# Nanobody design against an MqsA family antitoxin

The starting design was a 121-residue nanobody set against a bacterial type II toxin-antitoxin system MqsA family antitoxin. All structures and changes in binding described here were computed, not measured.

Target sequence: MKNNYGDCMYCGGHILEKHDRVDYRYHGQLFIMENVPTGICTQCGEKFLTAKISKKLEKEASKCHKPSKMVAIPVISIAA

Starting nanobody: QVQLQESGGGLVQAGGSLRLSCAASGRTDSISIMGWFRQAPGKEREFVAAIFWSGGSTNYADSVKGRFTISRDNAKNTVYLQMNSLKPEDTAVYYCAALAEGYSGYYVPYWGQGTQVTVSS

Computed backbone of the complex, before any changes:
């Protein structure tokens, strides 16, 4: 697969593609997107999503499809 | 989403100058960095110069420092690359690039189609 990230514009370092987990919020609802192709600069650590993948995450979040699993997320209120 | 259009490439003699332009259109409000890459035949695409939209900080590859200047038009989503003292090794396809702020600390790179710069000896 061609690398669509190029070198990092922050530091000039090499960007390596990996598949990662993205905690994705869409219109106030939280999703966990697994196996997402992402780029990370090996020199400075900045993270990248291609425009294609960014659109795909948005599309998946907007469909209200059946998720592969559900998880409970604790909600903690901070006392004043 | 973001479209980038380069212009200003061409053939120039060694020691000469050339100015590249790149206009951004579409959803440009999230662009945080614009810049230039180049790719010579048989080589990987390499970073040339970038300008940060906030504050106007610039960054240059060592191979072009002192010869190339990146700038932006304050009223437009346009960046320029002024290339002076050109050398044959600067021959490449030059690509405009932009980084848009994406979700949750990710950047989304966009690429232009490229413009050929040829420097003859």
């Amino acid at each position: 697969m061609k690398n669509n990230y190029g070198d990092c514009m922050y530091c000039g370092g090499h960007i390596l593609e990996k598949h990662d987990r993205v905690d994705y919020r869409y219109h106030g609802q939280l999703f966990i997107m697994e196996n997402v192709p992402t780029g990370i600069c090996t020199q400075c650590g900045e993270k990248f999503l291609t425009a294609k993948i960014s659109k795909k995450l948005e599309k998946e979040a907007s469909k209200c499809h059946k998720p592969s699993k559900m998880v409970a997320i604790p909600v903690i209120s901070i006392a004043a | 989403q973001v479209q980038l259009q380069e212009s200003g490439g061409g053939l120039v003699q060694a020691g000469g100058s050339l100015r590249l332009s790149c206009a951004a259109s579409g959803r440009t409000d999230s662009i945080s960095i614009m810049g230039w890459f180049r790719q010579a035949p048989g080589k990987e695409r390499e970073f040339v110069a970038a300008i940060f939209w906030s504050g106007g900080s610039t960054n240059y590859a060592d191979s072009v420092k002192g010869r190339f200047t990146i700038s932006r038009d304050n009223a437009k989503n346009t960046v320029y690359l002024q290339m002076n003292s050109l050398k044959p090794e600067d021959t490449a396809v030059y690509y405009c690039a932009a980084l848009a702020e994406g979700y949750s600390g990710y950047y989304v790179p966009y690429w232009g189609q490229g413009t050929q710069v040829t420097v003859s000896s």

Numbering runs sequentially along each chain, without an antibody scheme. CDR3 lay along the target's strand at Lys47 to Leu49, where nanobody Tyr107 formed backbone hydrogen bonds, and reached the helix at target Ala51. CDR1, CDR2 and framework Phe37 gathered around the target loop bearing Met9 and Tyr10. Each design below was built on the baseline, the best design up to that point.

## CDR3 along the target strand

The first design put valine in place of Ala50, which grazed target Met9, and tryptophan in place of Tyr106, which lay against target Val22, Thr38 and Lys47 to Leu49. The pair was predicted to be detrimental to binding. No reliable pose emerged, so contacts could not show whether either larger side chain caused crowding.

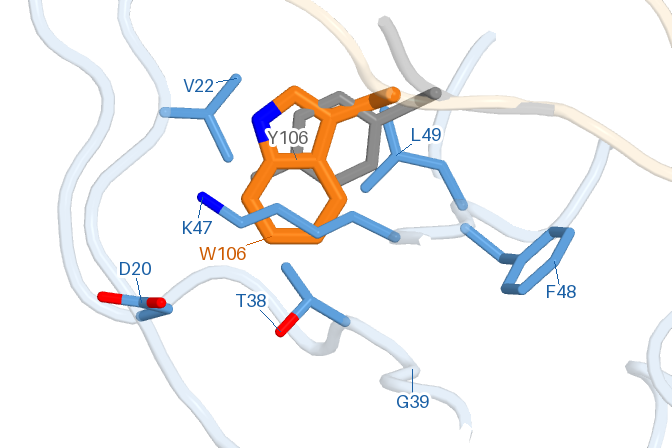
Tryptophan (orange) in place of Tyr106 (gray), with target residues in blue, including Val22, Thr38 and Lys47 to Leu49. The close-ups each come from a single predicted structure, whose polar contacts are dashed; the text counts only contacts that most of the models share.

Phenylalanine in place of Pro109, which touched target Tyr5, came with methionine in place of Tyr110, which rested on target Ala51. Affinity was expected to stay about the same, and the baseline was unchanged. Phe109 added contact with target Met9 and backbone hydrogen bonds to Leu49 and Ala51, while Met110 only brushed Ala51. Gain and loss may have cancelled.

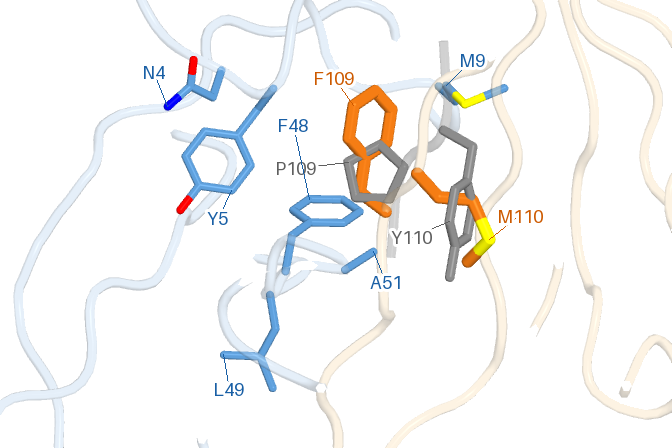
Phenylalanine in place of Pro109 and methionine in place of Tyr110, near target Tyr5, Met9, Leu49 and Ala51.

Next came threonine in place of Val108, which contacted target Leu49 and Ala51, and valine in place of Pro109, beside target Tyr5. The model estimated a large boost in binding, and this became the baseline. Thr108 hydrogen-bonded to target Ser54, while Val109 met target Phe48 and formed backbone hydrogen bonds with Leu49 and Ala51. Nanobody Ser32 also gained a hydrogen bond to target Tyr10. Replacing proline frees a backbone NH for strand pairing, and threonine adds a hydroxyl to a valine-like shape, so both may have contributed.

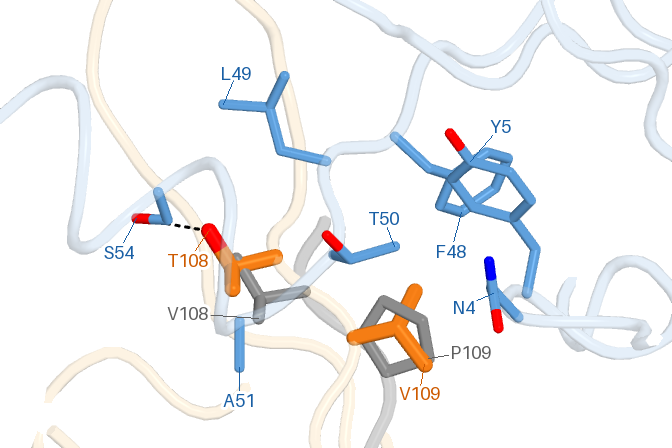
Threonine in place of Val108 and valine in place of Pro109, beside target Phe48 to Ala51 and Ser54.

## The Met9 loop and the helix

Proline in place of Arg27, which in the baseline formed a salt bridge with target Glu58, was paired with tyrosine in place of Ala97, next to target Met9. In the prediction, this seemed to hurt binding badly. Pro27 made no lasting contact. Tyr97 hydrogen-bonded to the backbone of target Met9, but nanobody Ser32 and Ile33 lost their hold on that loop. The missing charge pair, the added bulk or both were plausible causes.

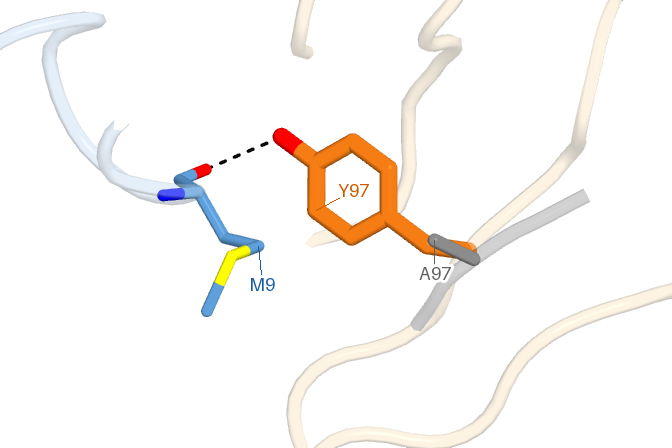
Tyrosine in place of Ala97, beside target Met9.

Another design carried leucine in place of Ile33, which touched target Met9, and glycine in place of Tyr110, over target Ala51. It was a far weaker predicted hit than the baseline. Its pose was too uncertain to interpret, although glycine could have both uncovered Ala51 and loosened CDR3.

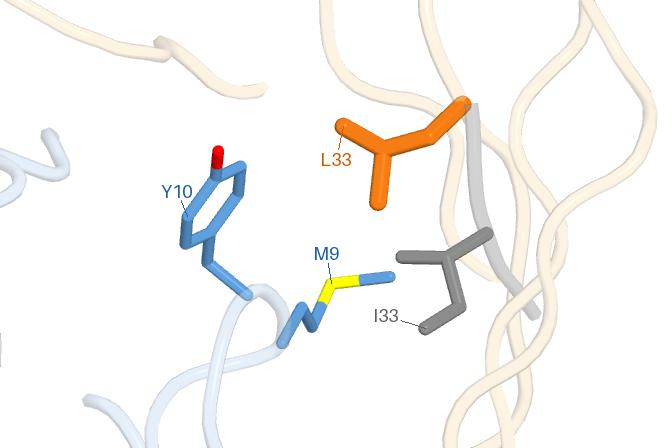
Leucine in place of Ile33, near target Met9 and Tyr10.

Isoleucine in place of Met34, at the fringe of target Met9, accompanied glutamate in place of Tyr110, again over target Ala51. Together they shifted predicted binding unfavorably. Ile34 remained peripheral, Glu110 scarcely reached Ala51, and nanobody Ala97 lost contact with target Met9. A carboxylate was probably a poor substitute for a ring against this small nonpolar patch.

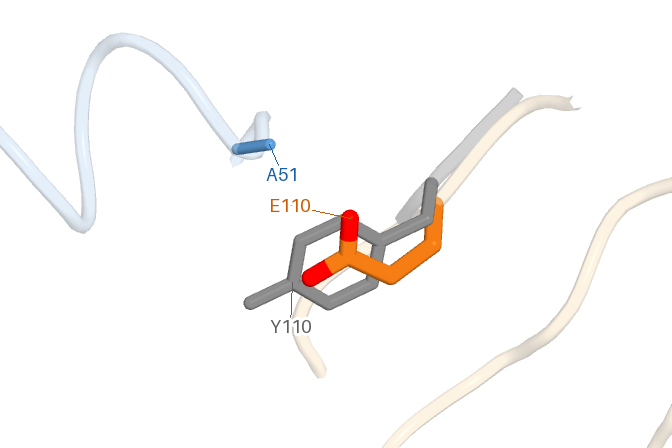
Glutamate in place of Tyr110, beside target Ala51.

Valine in place of Ala97, by target Met9, was combined with leucine in place of Thr108, which touched target Ala51 and hydrogen-bonded to Ser54. For modelled binding, this was strongly detrimental. Val97 still met Met9, and Leu108 contacted target Leu49 and Ser54, but without the hydrogen bond. Nanobody Ser32 and Leu99 also let go of target Tyr10. Losing the hydroxyl or crowding the Met9 loop could explain the drop.

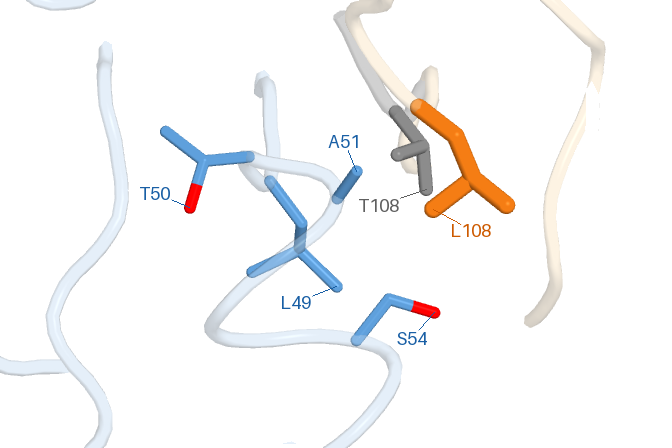
Leucine in place of Thr108, near target Leu49, Ala51 and Ser54.

Tyrosine in place of Ser32 and valine in place of Leu99 changed two neighbors of target Tyr10: the serine hydrogen-bonded to it, and the leucine spanned it along with target Met9 and Phe48. Affinity was expected to fall. Tyr32 found no stable partner, and the shorter Val99 kept only Met9 and Phe48. Leaving Tyr10 without either partner probably mattered.

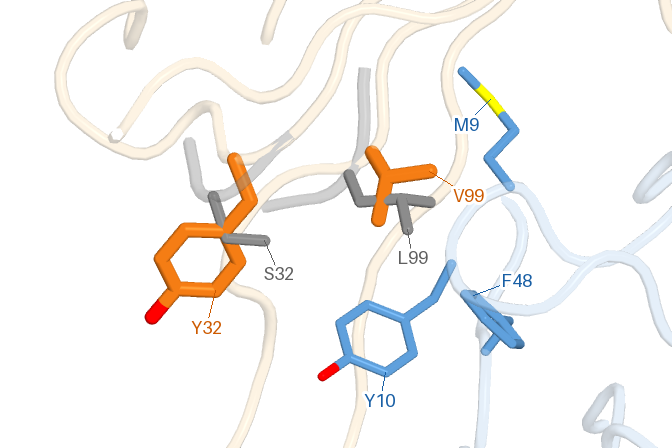
Tyrosine in place of Ser32 and valine in place of Leu99, around target Met9, Tyr10 and Phe48.

Threonine in place of Leu99, in that same hydrophobic cluster, came with alanine in place of Thr108, the partner of target Ala51 and Ser54. The model estimated greatly diminished binding and gave no dependable pose. Less nonpolar surface at 99 and no hydroxyl at 108 may have weakened two anchors at once.

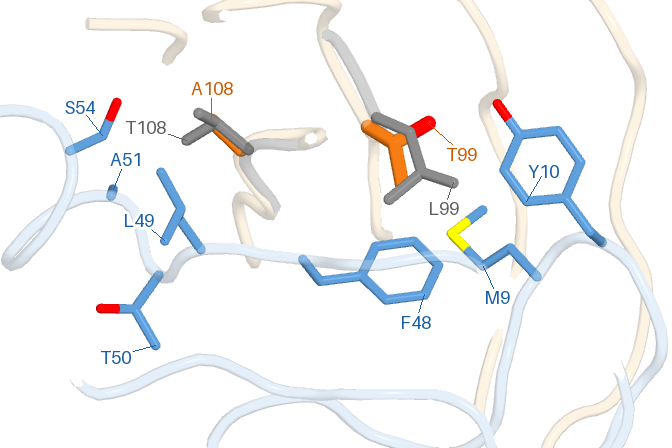
Threonine in place of Leu99 and alanine in place of Thr108, with target Met9, Tyr10, Phe48, Ala51 and Ser54.

## The CDR3 tip and neighboring loops

Alanine in place of Gly35 and lysine in place of Gly105 altered residues that only skimmed target Met9 and Lys47, respectively. The prediction suggested that this hurt binding. Ala35 reached Met9 and Lys105 stayed marginal, while nanobody Phe37 lost target Asp7 and nanobody Tyr106 lost target Phe48. The glycines may have supplied room or backbone freedom that their neighbors needed.

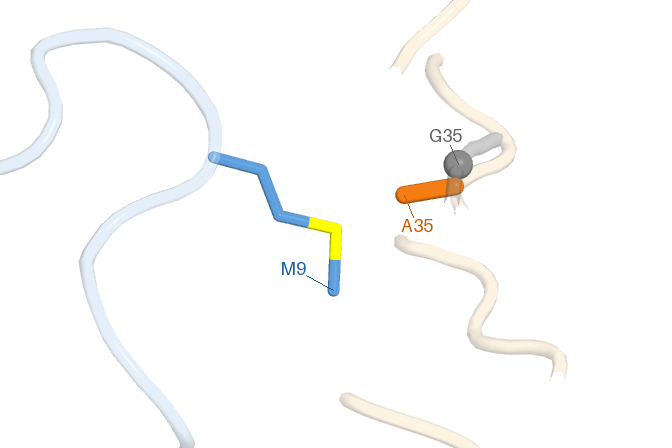
Alanine in place of Gly35, beside target Met9.

Valine in place of Tyr106 was tried with serine in place of Thr108, at target Ala51 and Ser54. In the baseline, the tyrosine hydrogen-bonded to target Asp20 and covered Val22, Thr38 and Lys47 to Leu49. This was a much weaker predicted hit. Val106 retained only the Lys47 to Leu49 stretch. Ser108 kept the hydrogen bond to Ser54 but lost the packing against the helix, suggesting that threonine's methyl group mattered too, though the two effects could not be separated.

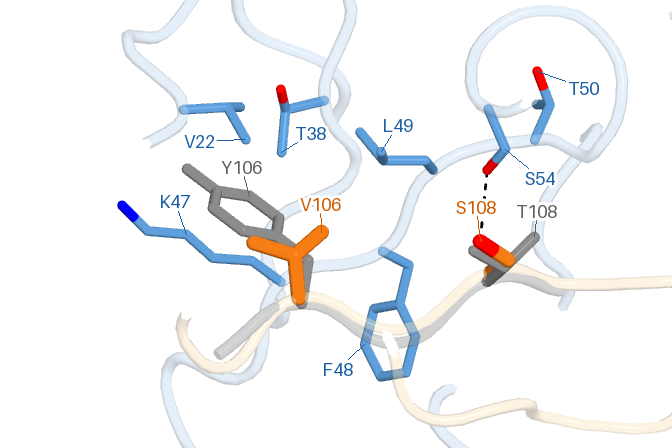
Valine in place of Tyr106 and serine in place of Thr108, near target Val22, Thr38, Lys47 to Leu49 and Ser54.

Proline in place of Gly105, at the edge of target Lys47, joined methionine in place of Tyr110, on target Ala51. Modelled binding shifted unfavorably. Both new residues made only glancing contact. Proline may have constrained the loop, and methionine again covered Ala51 poorly, this time with no accompanying gain at 109.

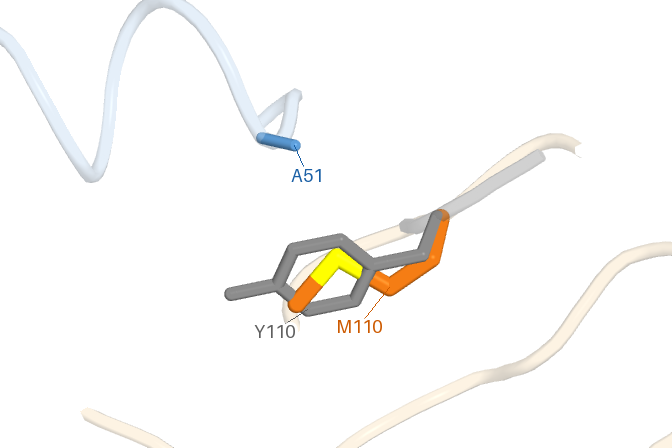
Methionine in place of Tyr110, beside target Ala51.

Alanine in place of Ile33, which touched target Met9, was paired with isoleucine in place of Tyr107, which hydrogen-bonded to target Tyr10, lay against Tyr10 and Phe48, and paired with the strand backbone. The combination was predicted to be beneficial and became the baseline. Ala33 had no persistent contact. Ile107 kept the packing and backbone bonds and added target Glu46, although both nanobody Ser32 and position 107 lost their hydrogen bonds to Tyr10. The contacts did not readily explain the gain, but a beta-branched residue may have suited the strand pairing.

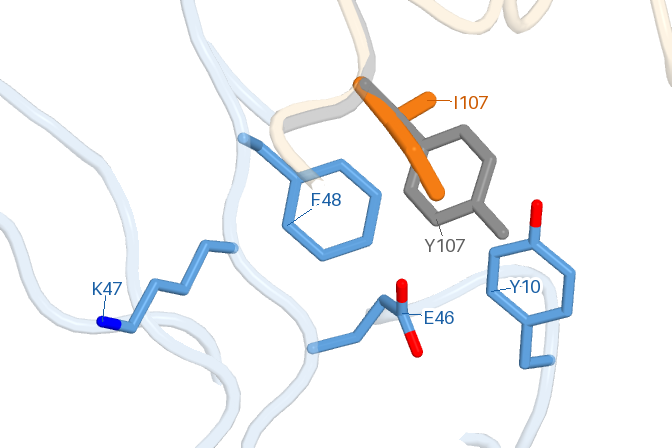
Isoleucine in place of Tyr107, with target Tyr10, Glu46, Lys47 and Phe48.

Valine in place of Gly35 and threonine in place of Gly105 revisited the glycines bordering target Met9 and Lys47. Affinity was expected to drop sharply. Val35 pressed on Met9, and Thr105 grazed target Asp23. Nanobody Tyr103 gained contacts, but Ile107, Thr108 and Trp111 lost theirs with target Tyr10, Ala51 and Gly6, respectively. The added bulk appeared to displace CDR3.

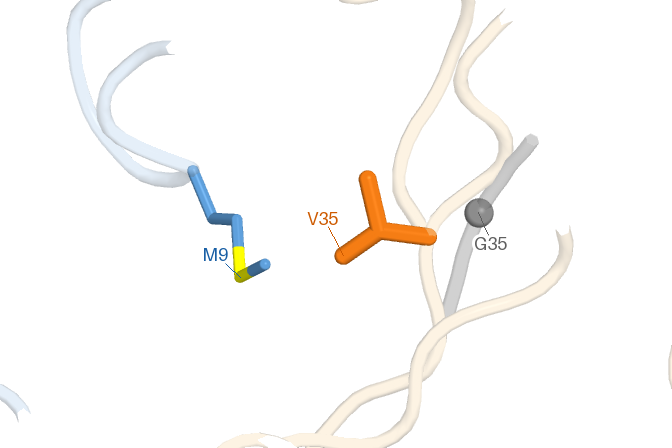
Valine in place of Gly35, beside target Met9.

## Around Tyr10 and the strand

Serine in place of Leu99, then touching target Met9 and Tyr10, came with phenylalanine in place of Ile107, which contacted target Tyr10, Glu46 and Phe48. The model estimated diminished binding. Phe107 kept the same partners, while Ser99 hydrogen-bonded to Tyr10 but left Met9. As with the other shorter residues at 99, reduced hydrophobic cover was a likely factor.

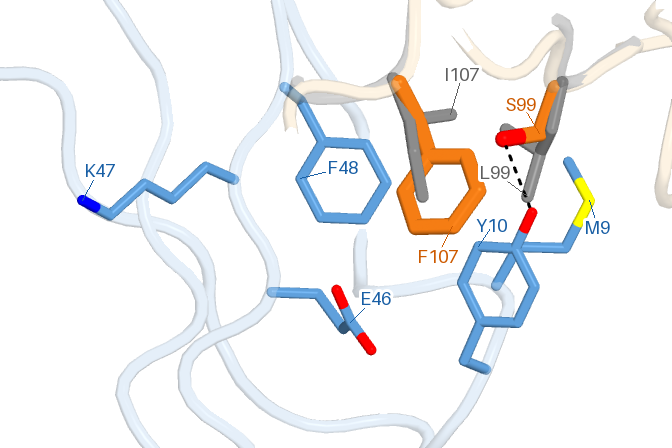
Serine in place of Leu99 and phenylalanine in place of Ile107, among target Met9, Tyr10, Glu46 and Phe48.

Leucine in place of Phe52, against target Tyr10, was combined with valine in place of Tyr106, which hydrogen-bonded to target Asp20 and touched Val22, Thr38, Lys47 and Leu49. In the prediction this seemed to help binding, and both substitutions were kept. Leu52 still met Tyr10, and Val106 sat against target Tyr24 and Leu49. Nanobody Ser32, Ala50 and Leu99 picked up target Tyr10, Met9 and Phe48, respectively, though nanobody Ile107 lost its backbone bond to target Lys47. Since Val106 had fared badly alongside Ser108, that earlier loss probably reflected the serine or the different surroundings.

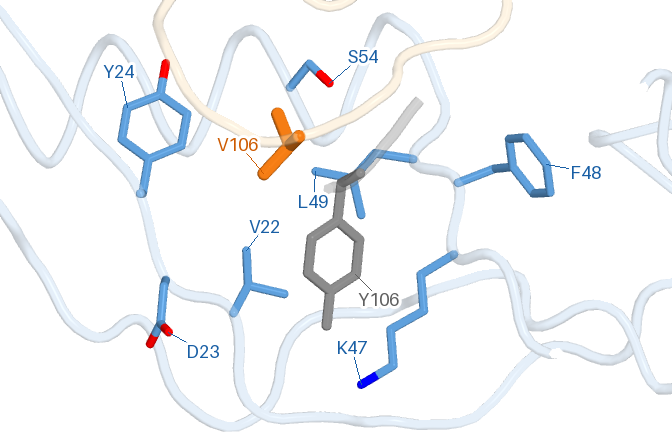
Valine in place of Tyr106, near target Val22, Tyr24, Lys47 and Leu49.

## What the predictions favored

That last design was the best overall, with a confidently modelled interface and far better predicted binding than the start. Its substitutions were Ala33, Leu52, Val106, Ile107, Thr108 and Val109.

Final nanobody: QVQLQESGGGLVQAGGSLRLSCAASGRTDSISAMGWFRQAPGKEREFVAAILWSGGSTNYADSVKGRFTISRDNAKNTVYLQMNSLKPEDTAVYYCAALAEGYSGVITVYWGQGTQVTVSS

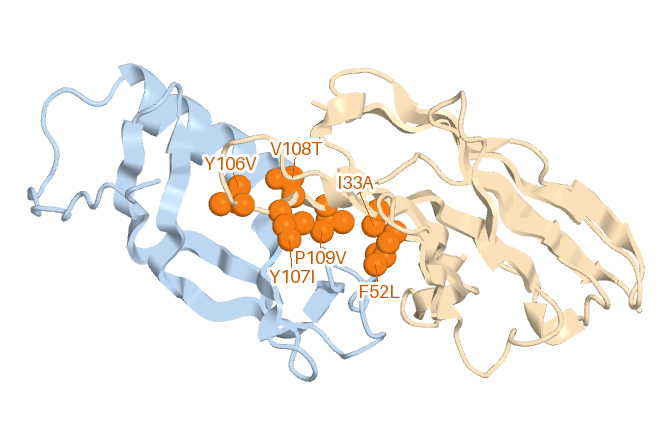
The final complex, with the target in pale blue, the nanobody in pale orange and side chains that differ from the start as orange spheres.

The predictions favored a beta-branched CDR3 stretch at 106 to 109, with the backbones of 107 and 109 bonded to target Leu49 and nonpolar side chains against target Tyr24, Phe48 and Leu49. Threonine at 108 offered both packing and a hydrogen bond to target Ser54. Nanobody Phe37, Leu52 and Leu99 gave hydrophobic cover to the target's Met9 and Tyr10 loop. Around this core, nanobody Ser32 bonded to target Tyr10, Arg27 paired with target Glu58, Tyr110 covered target Ala51, and Trp111 held target Asn4 to Gly6.

Substitutions were always tested in pairs, so single-position lessons remained inferences. The predictions argued against shortening Leu99, replacing Thr108, giving up the ring at 110, enlarging Ala97, or adding side chains at Gly35 and Gly105.